A minibinder for UDP-N-acetyl-D-mannosamine dehydrogenase

The site on UDP-N-acetyl-D-mannosamine dehydrogenase from Pseudogracilibacillus auburnensis mixes oily and charged chemistry. Hydrophobic side chains from helices and loops lie among arginines, acidic residues and exposed backbone. A binder has to cover the nonpolar surface without leaving the neighbouring polar groups short of partners.

Target sequence: MPTHVLKRIRDIMREHNIKDISKVGLYGLTYKENVDDTRESPTLQILERMDEHLAFGVKVFDPFVKERIVDHQFKNFEDFINEIEILVIMVGHDHIKNNMELIKDKFILDTRNICTFEGTYKL

Starting binder, 93 residues: SKKEFKEIVKKVMKYLGLALFVGDDEEEIRFYEELIEEAIDDFLKEYKATKKEKKLLEELRKLVKKVINAYLNDPDKFNKYKEELKKFVKEIN

The two are predicted to dock like this:
Amino acid sequence: MPTHVLKRIRDIMREHNIKDISKVGLYGLTYKENVDDTRESPTLQILERMDEHLAFGVKVFDPFVKERIVDHQFKNFEDFINEIEILVIMVGHDHIKNNMELIKDKFILDTRNICTFEGTYKL
Amino acid sequence: SKKEFKEIVKKVMKYLGLALFVGDDEEEIRFYEELIEEAIDDFLKEYKATKKEKKLLEELRKLVKKVINAYLNDPDKFNKYKEELKKFVKEIN
Repeated sequence: MPTHVLKRIRDIMREHNIKDISKVGLYGLTYKENVDDTRESPTLQILERMDEHLAFGVKVFDPFVKERIVDHQFKNFEDFINEIEILVIMVGHDHIKNNMELIKDKFILDTRNICTFEGTYKL
Repeated sequence: SKKEFKEIVKKVMKYLGLALFVGDDEEEIRFYEELIEEAIDDFLKEYKATKKEKKLLEELRKLVKKVINAYLNDPDKFNKYKEELKKFVKEIN
């Protein structure tokens, strides 16, 4: 699972000539939608795998996790979106479903199949 | 300046992260290694680095090479060399 997401991120970066890992944003820190529980978080596993390979600077946002638990975790969604080029949707919180217009201009890896518009990348 | 030196170190570490993250095969990893070598060489041509800065960049170059070679050919040593590099970078920034 984490390995496949990492492969897709790399493929998107190569396809679009994005040579800065800090332009990648992971949306969602929880296992389930609309909760603040980070136990067994797939996103934390991805971050651990990237750190193991010195792939630093990935940005993170989750609307339900208010406590800062990882580096580069944003409190404000718009600040997060404005700092990235690749958005990886790890959790399909209602929040992002209600903010689709804010993400349409990004290269999107939609792991939850929640985007209502065309042109997103899937696993 | 100290600012310019910090920027080249950051650039080297950025490319190294790409090398290890992209890590499908040796050819791709060596491509990023070449970018690192070029970045250091370009910095040394364009910036009048002090003797100390030149020495530190040569050590950085050696540590990066050790990390990449371990990643490709000696996985038991990868974490050791990675931690040596991280400590070195922390000390010079």

All structures and binding effects described here come from computation, and none is a laboratory measurement.

At the start, the binder's first helix sets F21 among target L6, I9, R10, M50 and A55, flanked by binder L16, L18 and L20. Binder D24 and E28 form salt bridges with target R10 and R14, and the fourth helix reaches target E52 and L54. Every swap is made in the binder and judged against the running best.

Round 1 combines G17→L, L20→F, F21→L and F78→Y, for a large predicted loss. The variant has no reliable placement on the target. Beforehand, binder G17 sits close to target I21, H53, L54 and A55, while binder L20 rests against H53 and L54. Adding bulk there while shrinking F21 may spoil the fit, but no single swap can be blamed.

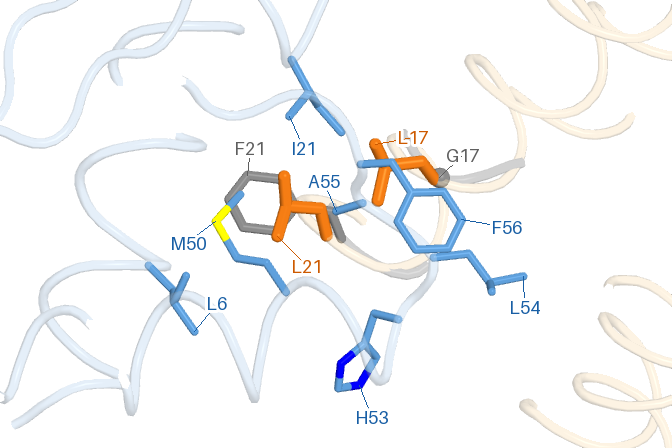
F21→L and G17→L, with the variant laid onto the earlier pose near target L6, M50, H53 and L54; old side chains are gray, new ones orange and target residues blue. Only one of the repeated predictions is pictured each time, with dashes for its possible hydrogen bonds; the text goes by what most predictions agree on, which may be fewer bonds.

Round 2 pairs G17→A with L18→F and gives a large predicted loss. Binder L18 originally lies against target K19 and I21, but the variant cannot be positioned with confidence. Both swaps enlarge residues facing the target, so crowding is a plausible cause.

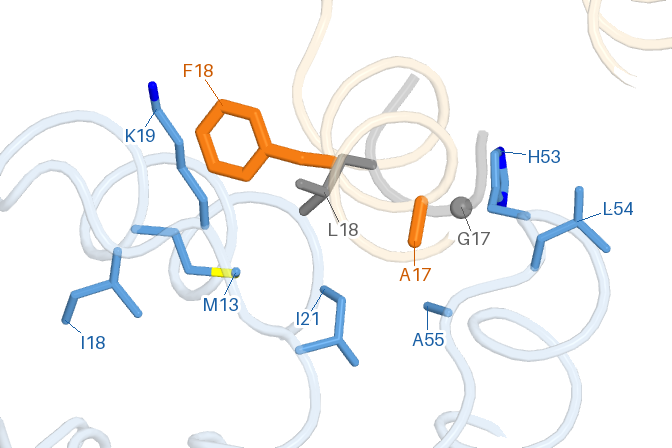
L18→F and G17→A beside target K19, I21, H53, L54 and A55.

In round 3, D24→Q and K82→M bring a large predicted loss. Glutamine lacks the charge behind binder D24's salt bridge to target R10, and methionine cannot replace K82's side-chain hydrogen bond to the backbone of target E52. The binding mode becomes uncertain, and the two effects cannot be separated.

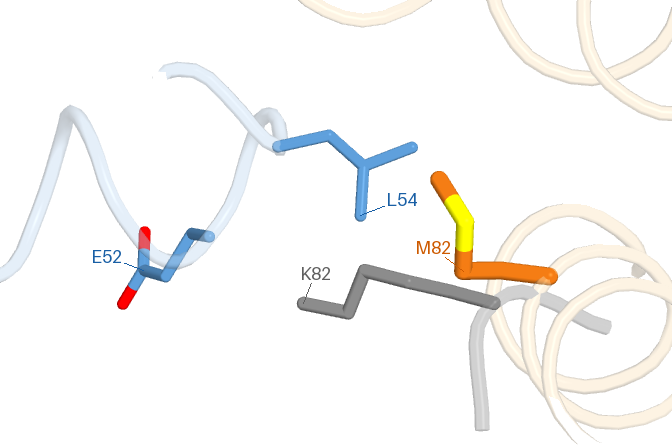
K82→M near target E52 and L54.

Round 4 makes K14→N and F78→Y, a predicted gain. Binder K14 had leaned against target D20, whereas N14 hydrogen-bonds to the backbone of target K19 and I21. Binder F78 had only grazed target E52, and the tyrosine's hydroxyl now allows a hydrogen bond to that residue's backbone, while binder K82 gives up its own. Both new residues seem suited to exposed peptide groups, though their shares of the gain are unknown. The pair enters the running best.

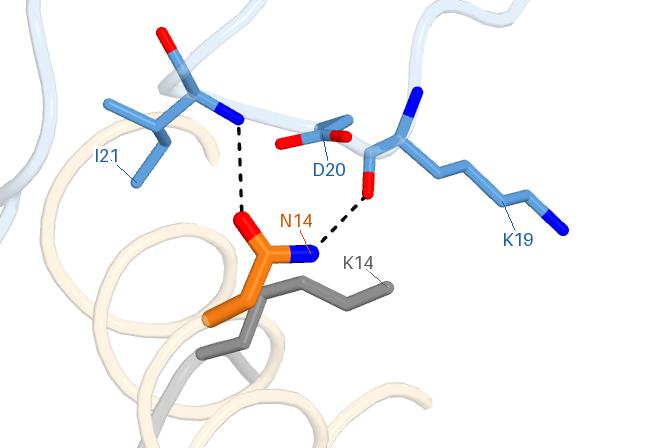
K14→N beside target K19, D20 and I21.

Round 5, L35→M, leaves predicted binding essentially unchanged. Neither side chain at this position in the second helix keeps a lasting contact with the target, which fits the neutral result. L35 stays.

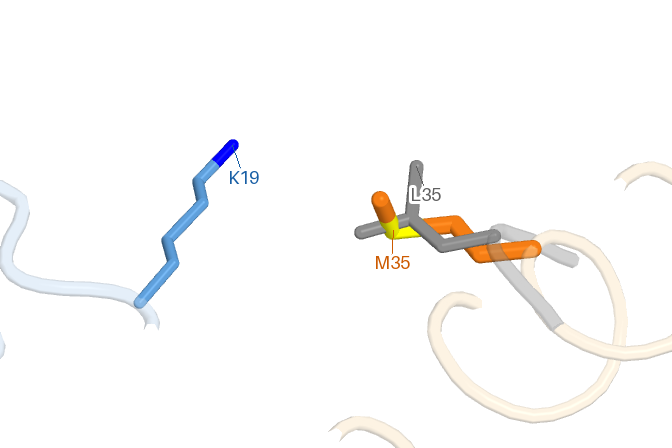
L35→M, shown with target K19.

Round 6 tries K82→S and yields a predicted gain. Lysine and serine both touch target L54, so the contacts do not explain the difference. With binder Y78 now bonding to target E52, a long, charged side chain may be unnecessary beside the leucine. S82 is carried forward.

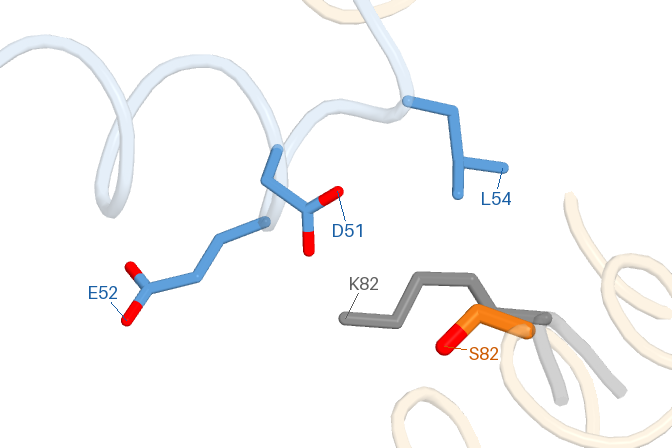
K82→S near target D51, E52 and L54.

With Y78→W, round 7 produces a large predicted loss. Tryptophan settles against target L54 but lacks the tyrosine's hydrogen bond to the backbone of target E52. This suggests that a well-placed hydroxyl is worth more here than a larger ring, although the extra bulk may also hurt.

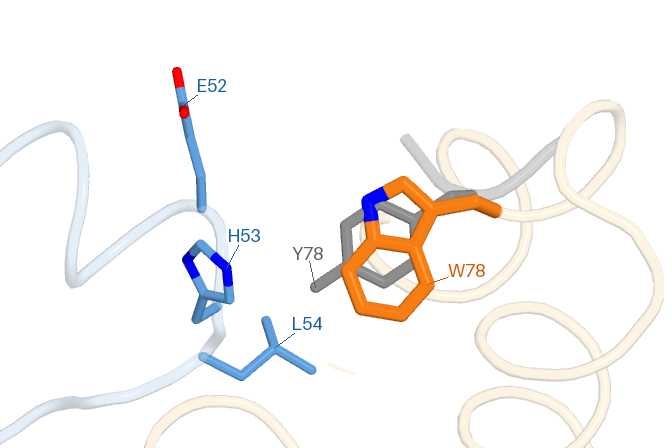
Y78→W beside target E52, H53 and L54.

Round 8 swaps F21→Q, and the predicted loss is large. In the running best, the ring nestles among target L6, I9, R10, M13, M50 and A55. With glutamine, no dependable pose emerges. A flexible, polar amide is probably a poor filler for this mostly hydrophobic pocket.

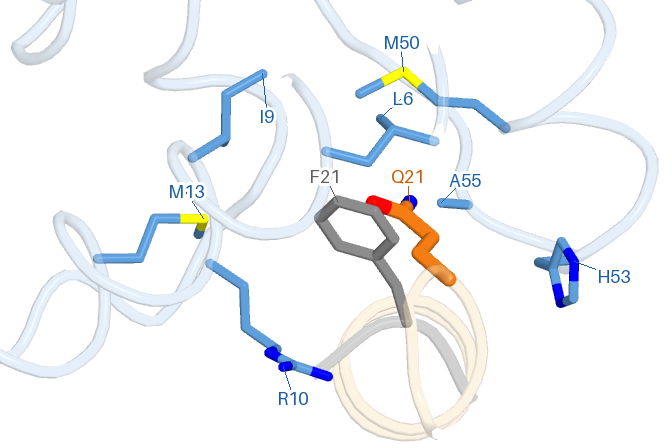
F21→Q among target L6, I9, R10, M13, M50, H53 and A55.

Round 9 joins G17→A with Y71→F, for a predicted loss. The alanine presses on target A55, and binder position 71 touches target H53 with or without its hydroxyl. Binder F21 picks up H53, but binder L18 loses target I21. The added methyl may nudge the first helix out of place, though the Y71 swap could also contribute.

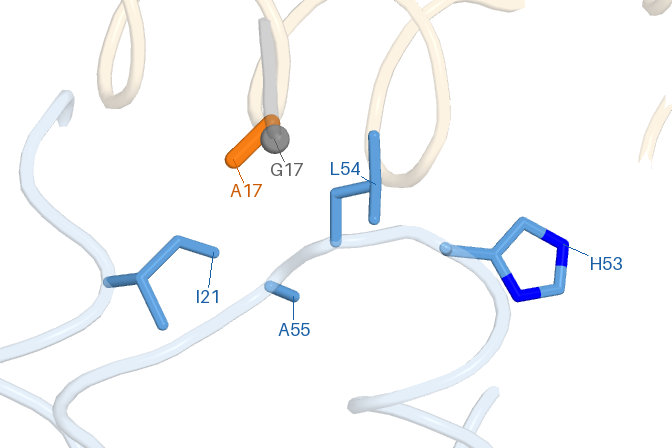
G17→A near target I21, H53, L54 and A55.

In round 10, V89→L gives a predicted gain. Valine has no persistent target contact, while the longer leucine just reaches target F56. Binder M13 now also lies against F56, so the benefit may come from a better hydrophobic surround for that ring. L89 joins the running best.

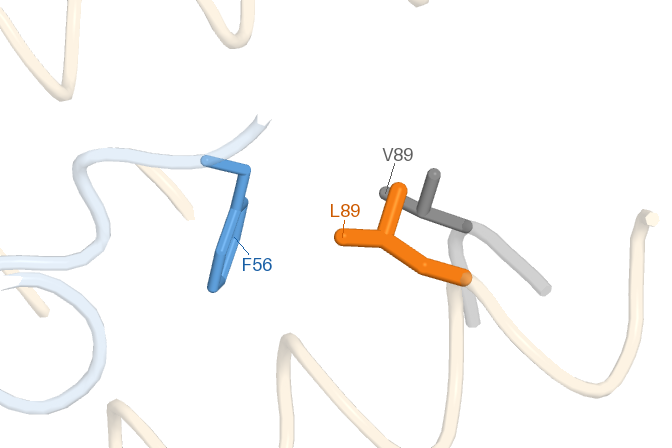
V89→L beside target F56.

Round 11 brings G23→A, D24→T, E27→K and K62→S together, with a predicted gain. Binder D24, by now in a salt bridge with target R14, gives way to a threonine that rests against the same arginine, and the new A23 brushes it too. Binder positions 27 and 62 make no sustained target contact before or after. The loop evidently can do without its acid, but the gain cannot be assigned to one swap. All four are kept.

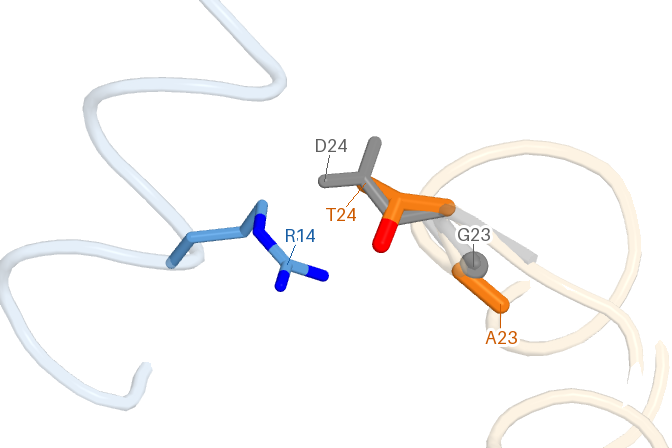
D24→T and G23→A beside target R14.

Round 12, N14→L, results in a predicted loss. Leucine touches target D20 but cannot make the asparagine's hydrogen bonds to the backbone of target K19 and I21. Binder L18 also loses its contact with target I21, and binder F21 its side-chain contact with target R10. The amide appears to help hold the first helix in register.

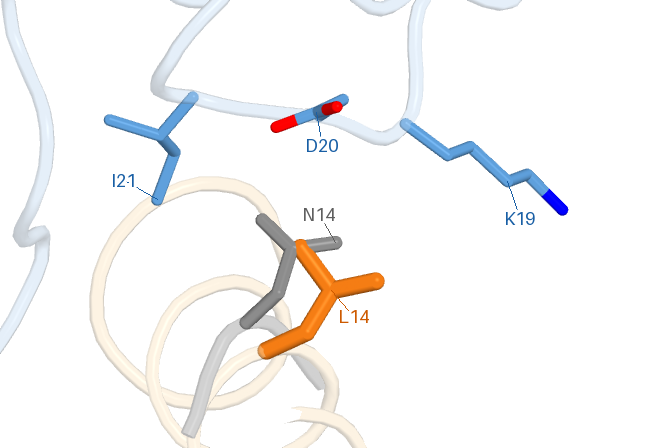
N14→L near target K19, D20 and I21.

Round 13 tests K86→I, with no clear predicted change. Binder K86 forms a salt bridge with target D51 and lies along target L54 and F56. Isoleucine keeps only the nonpolar contacts, so either the bridge adds little or the oilier side chain compensates. K86 is retained.

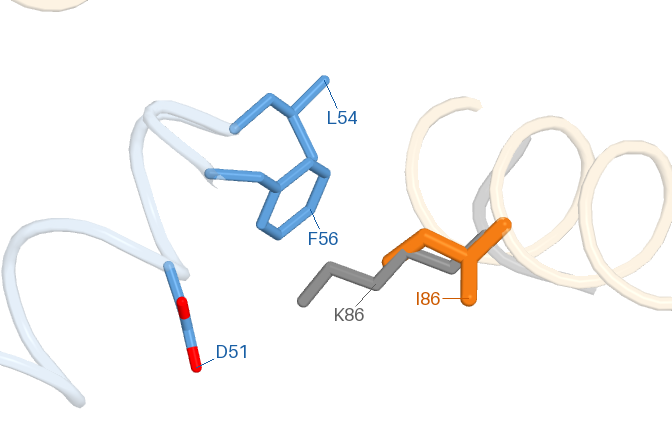
K86→I beside target D51, L54 and F56.

Round 14 combines L16→F and K86→Y, at a large predicted loss. Both original residues touch target L54, and the variant has no trustworthy docked arrangement. Since isoleucine is tolerated at binder position 86, losing the bridge to target D51 seems an insufficient explanation. One or both rings may crowd L54.

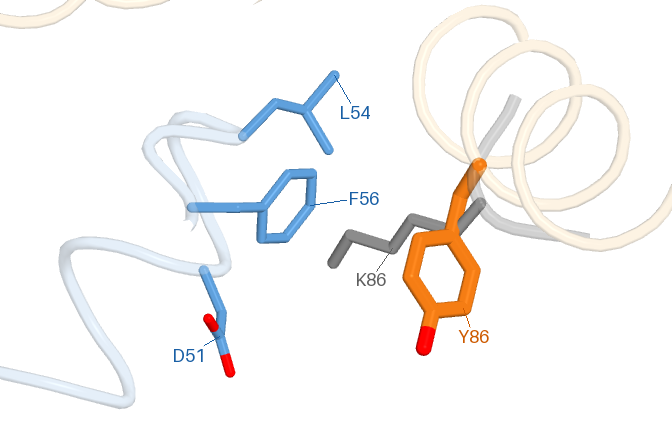
K86→Y near target D51, L54 and F56.

For F21→W in round 15, the predicted result is about even. Tryptophan keeps the phenylalanine's neighbours, reaches target M13 and I21 as well, and hydrogen-bonds to the backbone of target L6, while the binder's backbone bond from this position to target R10 disappears. Binder V22 now touches R10, and binder T24 hydrogen-bonds to target R14. The pocket seems to accept a larger aromatic without rewarding it, so F21 stays.

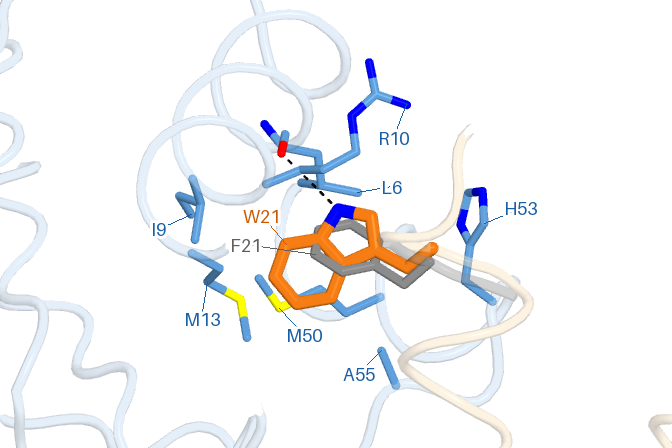
F21→W among target L6, I9, R10, M13, M50, H53 and A55.

Round 16 makes G17→Y, a large predicted loss. Where glycine made only light contact, tyrosine lies against target K19, I21 and A55 and hydrogen-bonds to the backbone of K19 and I21. Binder N14 loses its bonds to those same residues, and binder M13 leaves target F56. The ring appears to gain its contacts by displacing better ones.

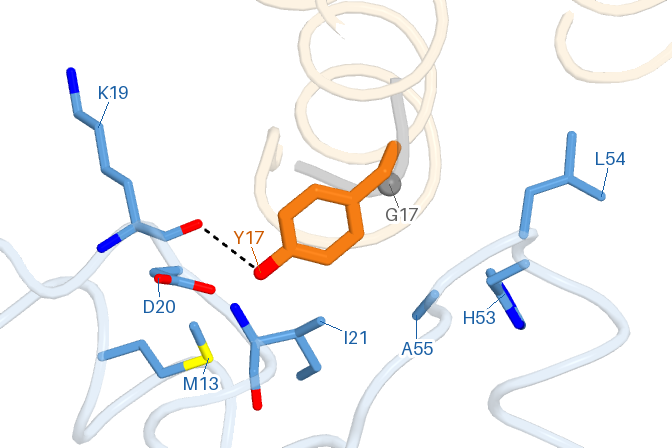
G17→Y near target K19, D20, I21, H53, L54 and A55.

In round 17, L16→F on its own causes a large predicted loss. Phenylalanine still touches target L54, but binder L20 and S82 no longer do, and binder L18 loses target I21. The ring probably disrupts the close fit around L54. This swap could be enough to account for round 14, leaving the effect of K86→Y unresolved.

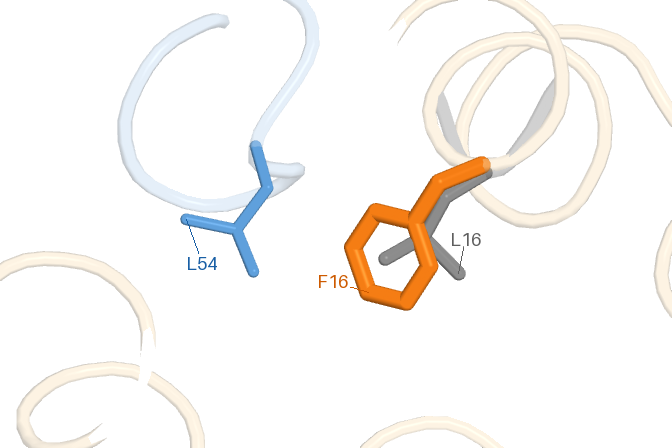
L16→F beside target L54.

Round 18 pairs N14→Y with S82→Y, and a large predicted loss follows. The swaps remove the amide that bonds to the backbone of target K19 and I21 and put a ring where serine meets target L54. The variant's position is too uncertain to read contacts from, and either swap could be responsible.

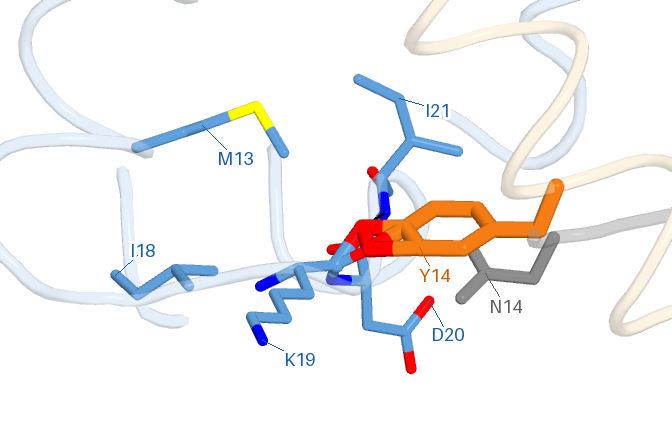
N14→Y near target M13, I18, K19, D20 and I21.

Round 19 tries F21→D and gives a predicted loss. The binder shifts, with the aspartate touching target L6, forming a salt bridge to target R10 and hydrogen-bonding to target H53. The ring's contacts with target I9, M50 and A55 are gone. Binder K10 finds a salt bridge with target D20, but binder N14 loses its backbone partners and binder M13 loses target F56. Pairing with R10 may explain why aspartate costs less than glutamine did, yet it does not replace the aromatic ring.

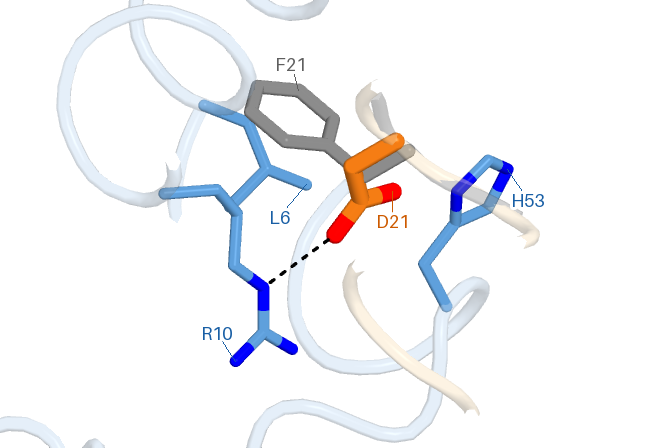
F21→D with target L6, R10 and H53, the old binder laid onto the new pose.

The overall best is the design from round 11, carrying K14→N, G23→A, D24→T, E27→K, K62→S, F78→Y, K82→S and V89→L. It shows a large predicted gain over the start, and its interface is modelled with confidence.

Final binder: SKKEFKEIVKKVMNYLGLALFVATDEKEIRFYEELIEEAIDDFLKEYKATKKEKKLLEELRSLVKKVINAYLNDPDKYNKYSEELKKFLKEIN

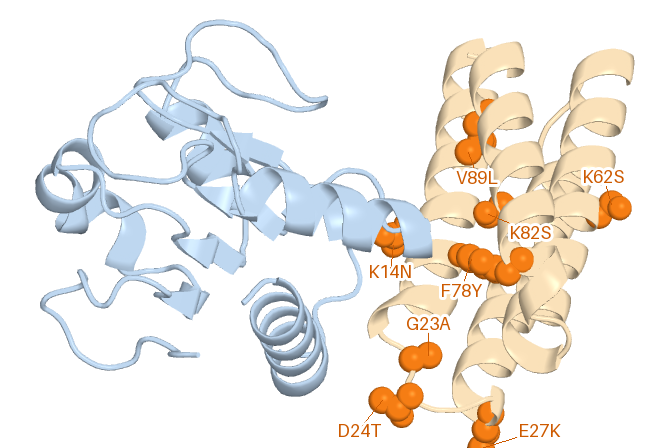
The whole final complex, with the target pale blue, the binder pale orange and the side chains that differ from the start as orange spheres.

For this target, the predictions favor an aromatic at binder position 21, filling the pocket formed by target L6, I9, R10, M50, H53 and A55. Phenylalanine suffices and tryptophan does about as well, while glutamine and aspartate are disfavored. Nearby, they favor glycine at binder position 17, since every variant with something larger loses, although only tyrosine is tested alone.

Around target L54, the predictions favor modest side chains: leucine at binder position 16 and serine at 82, with L20 alongside and either lysine or isoleucine at 86. Leucine at binder position 89 and binder M13 border target F56, and binder L18 covers target K19 and I21.

The favored polar residues meet exposed target backbone, with binder N14 bonding to K19 and I21 and binder Y78 to E52. Target R14 is met by binder V22, T24 and E28, and the salt bridges from binder positions 24 and 86 appear dispensable. The swaps to avoid are those that add bulk at binder positions 16 and 17, remove the ring at 21, or give up the hydrogen bonds from 14 and 78.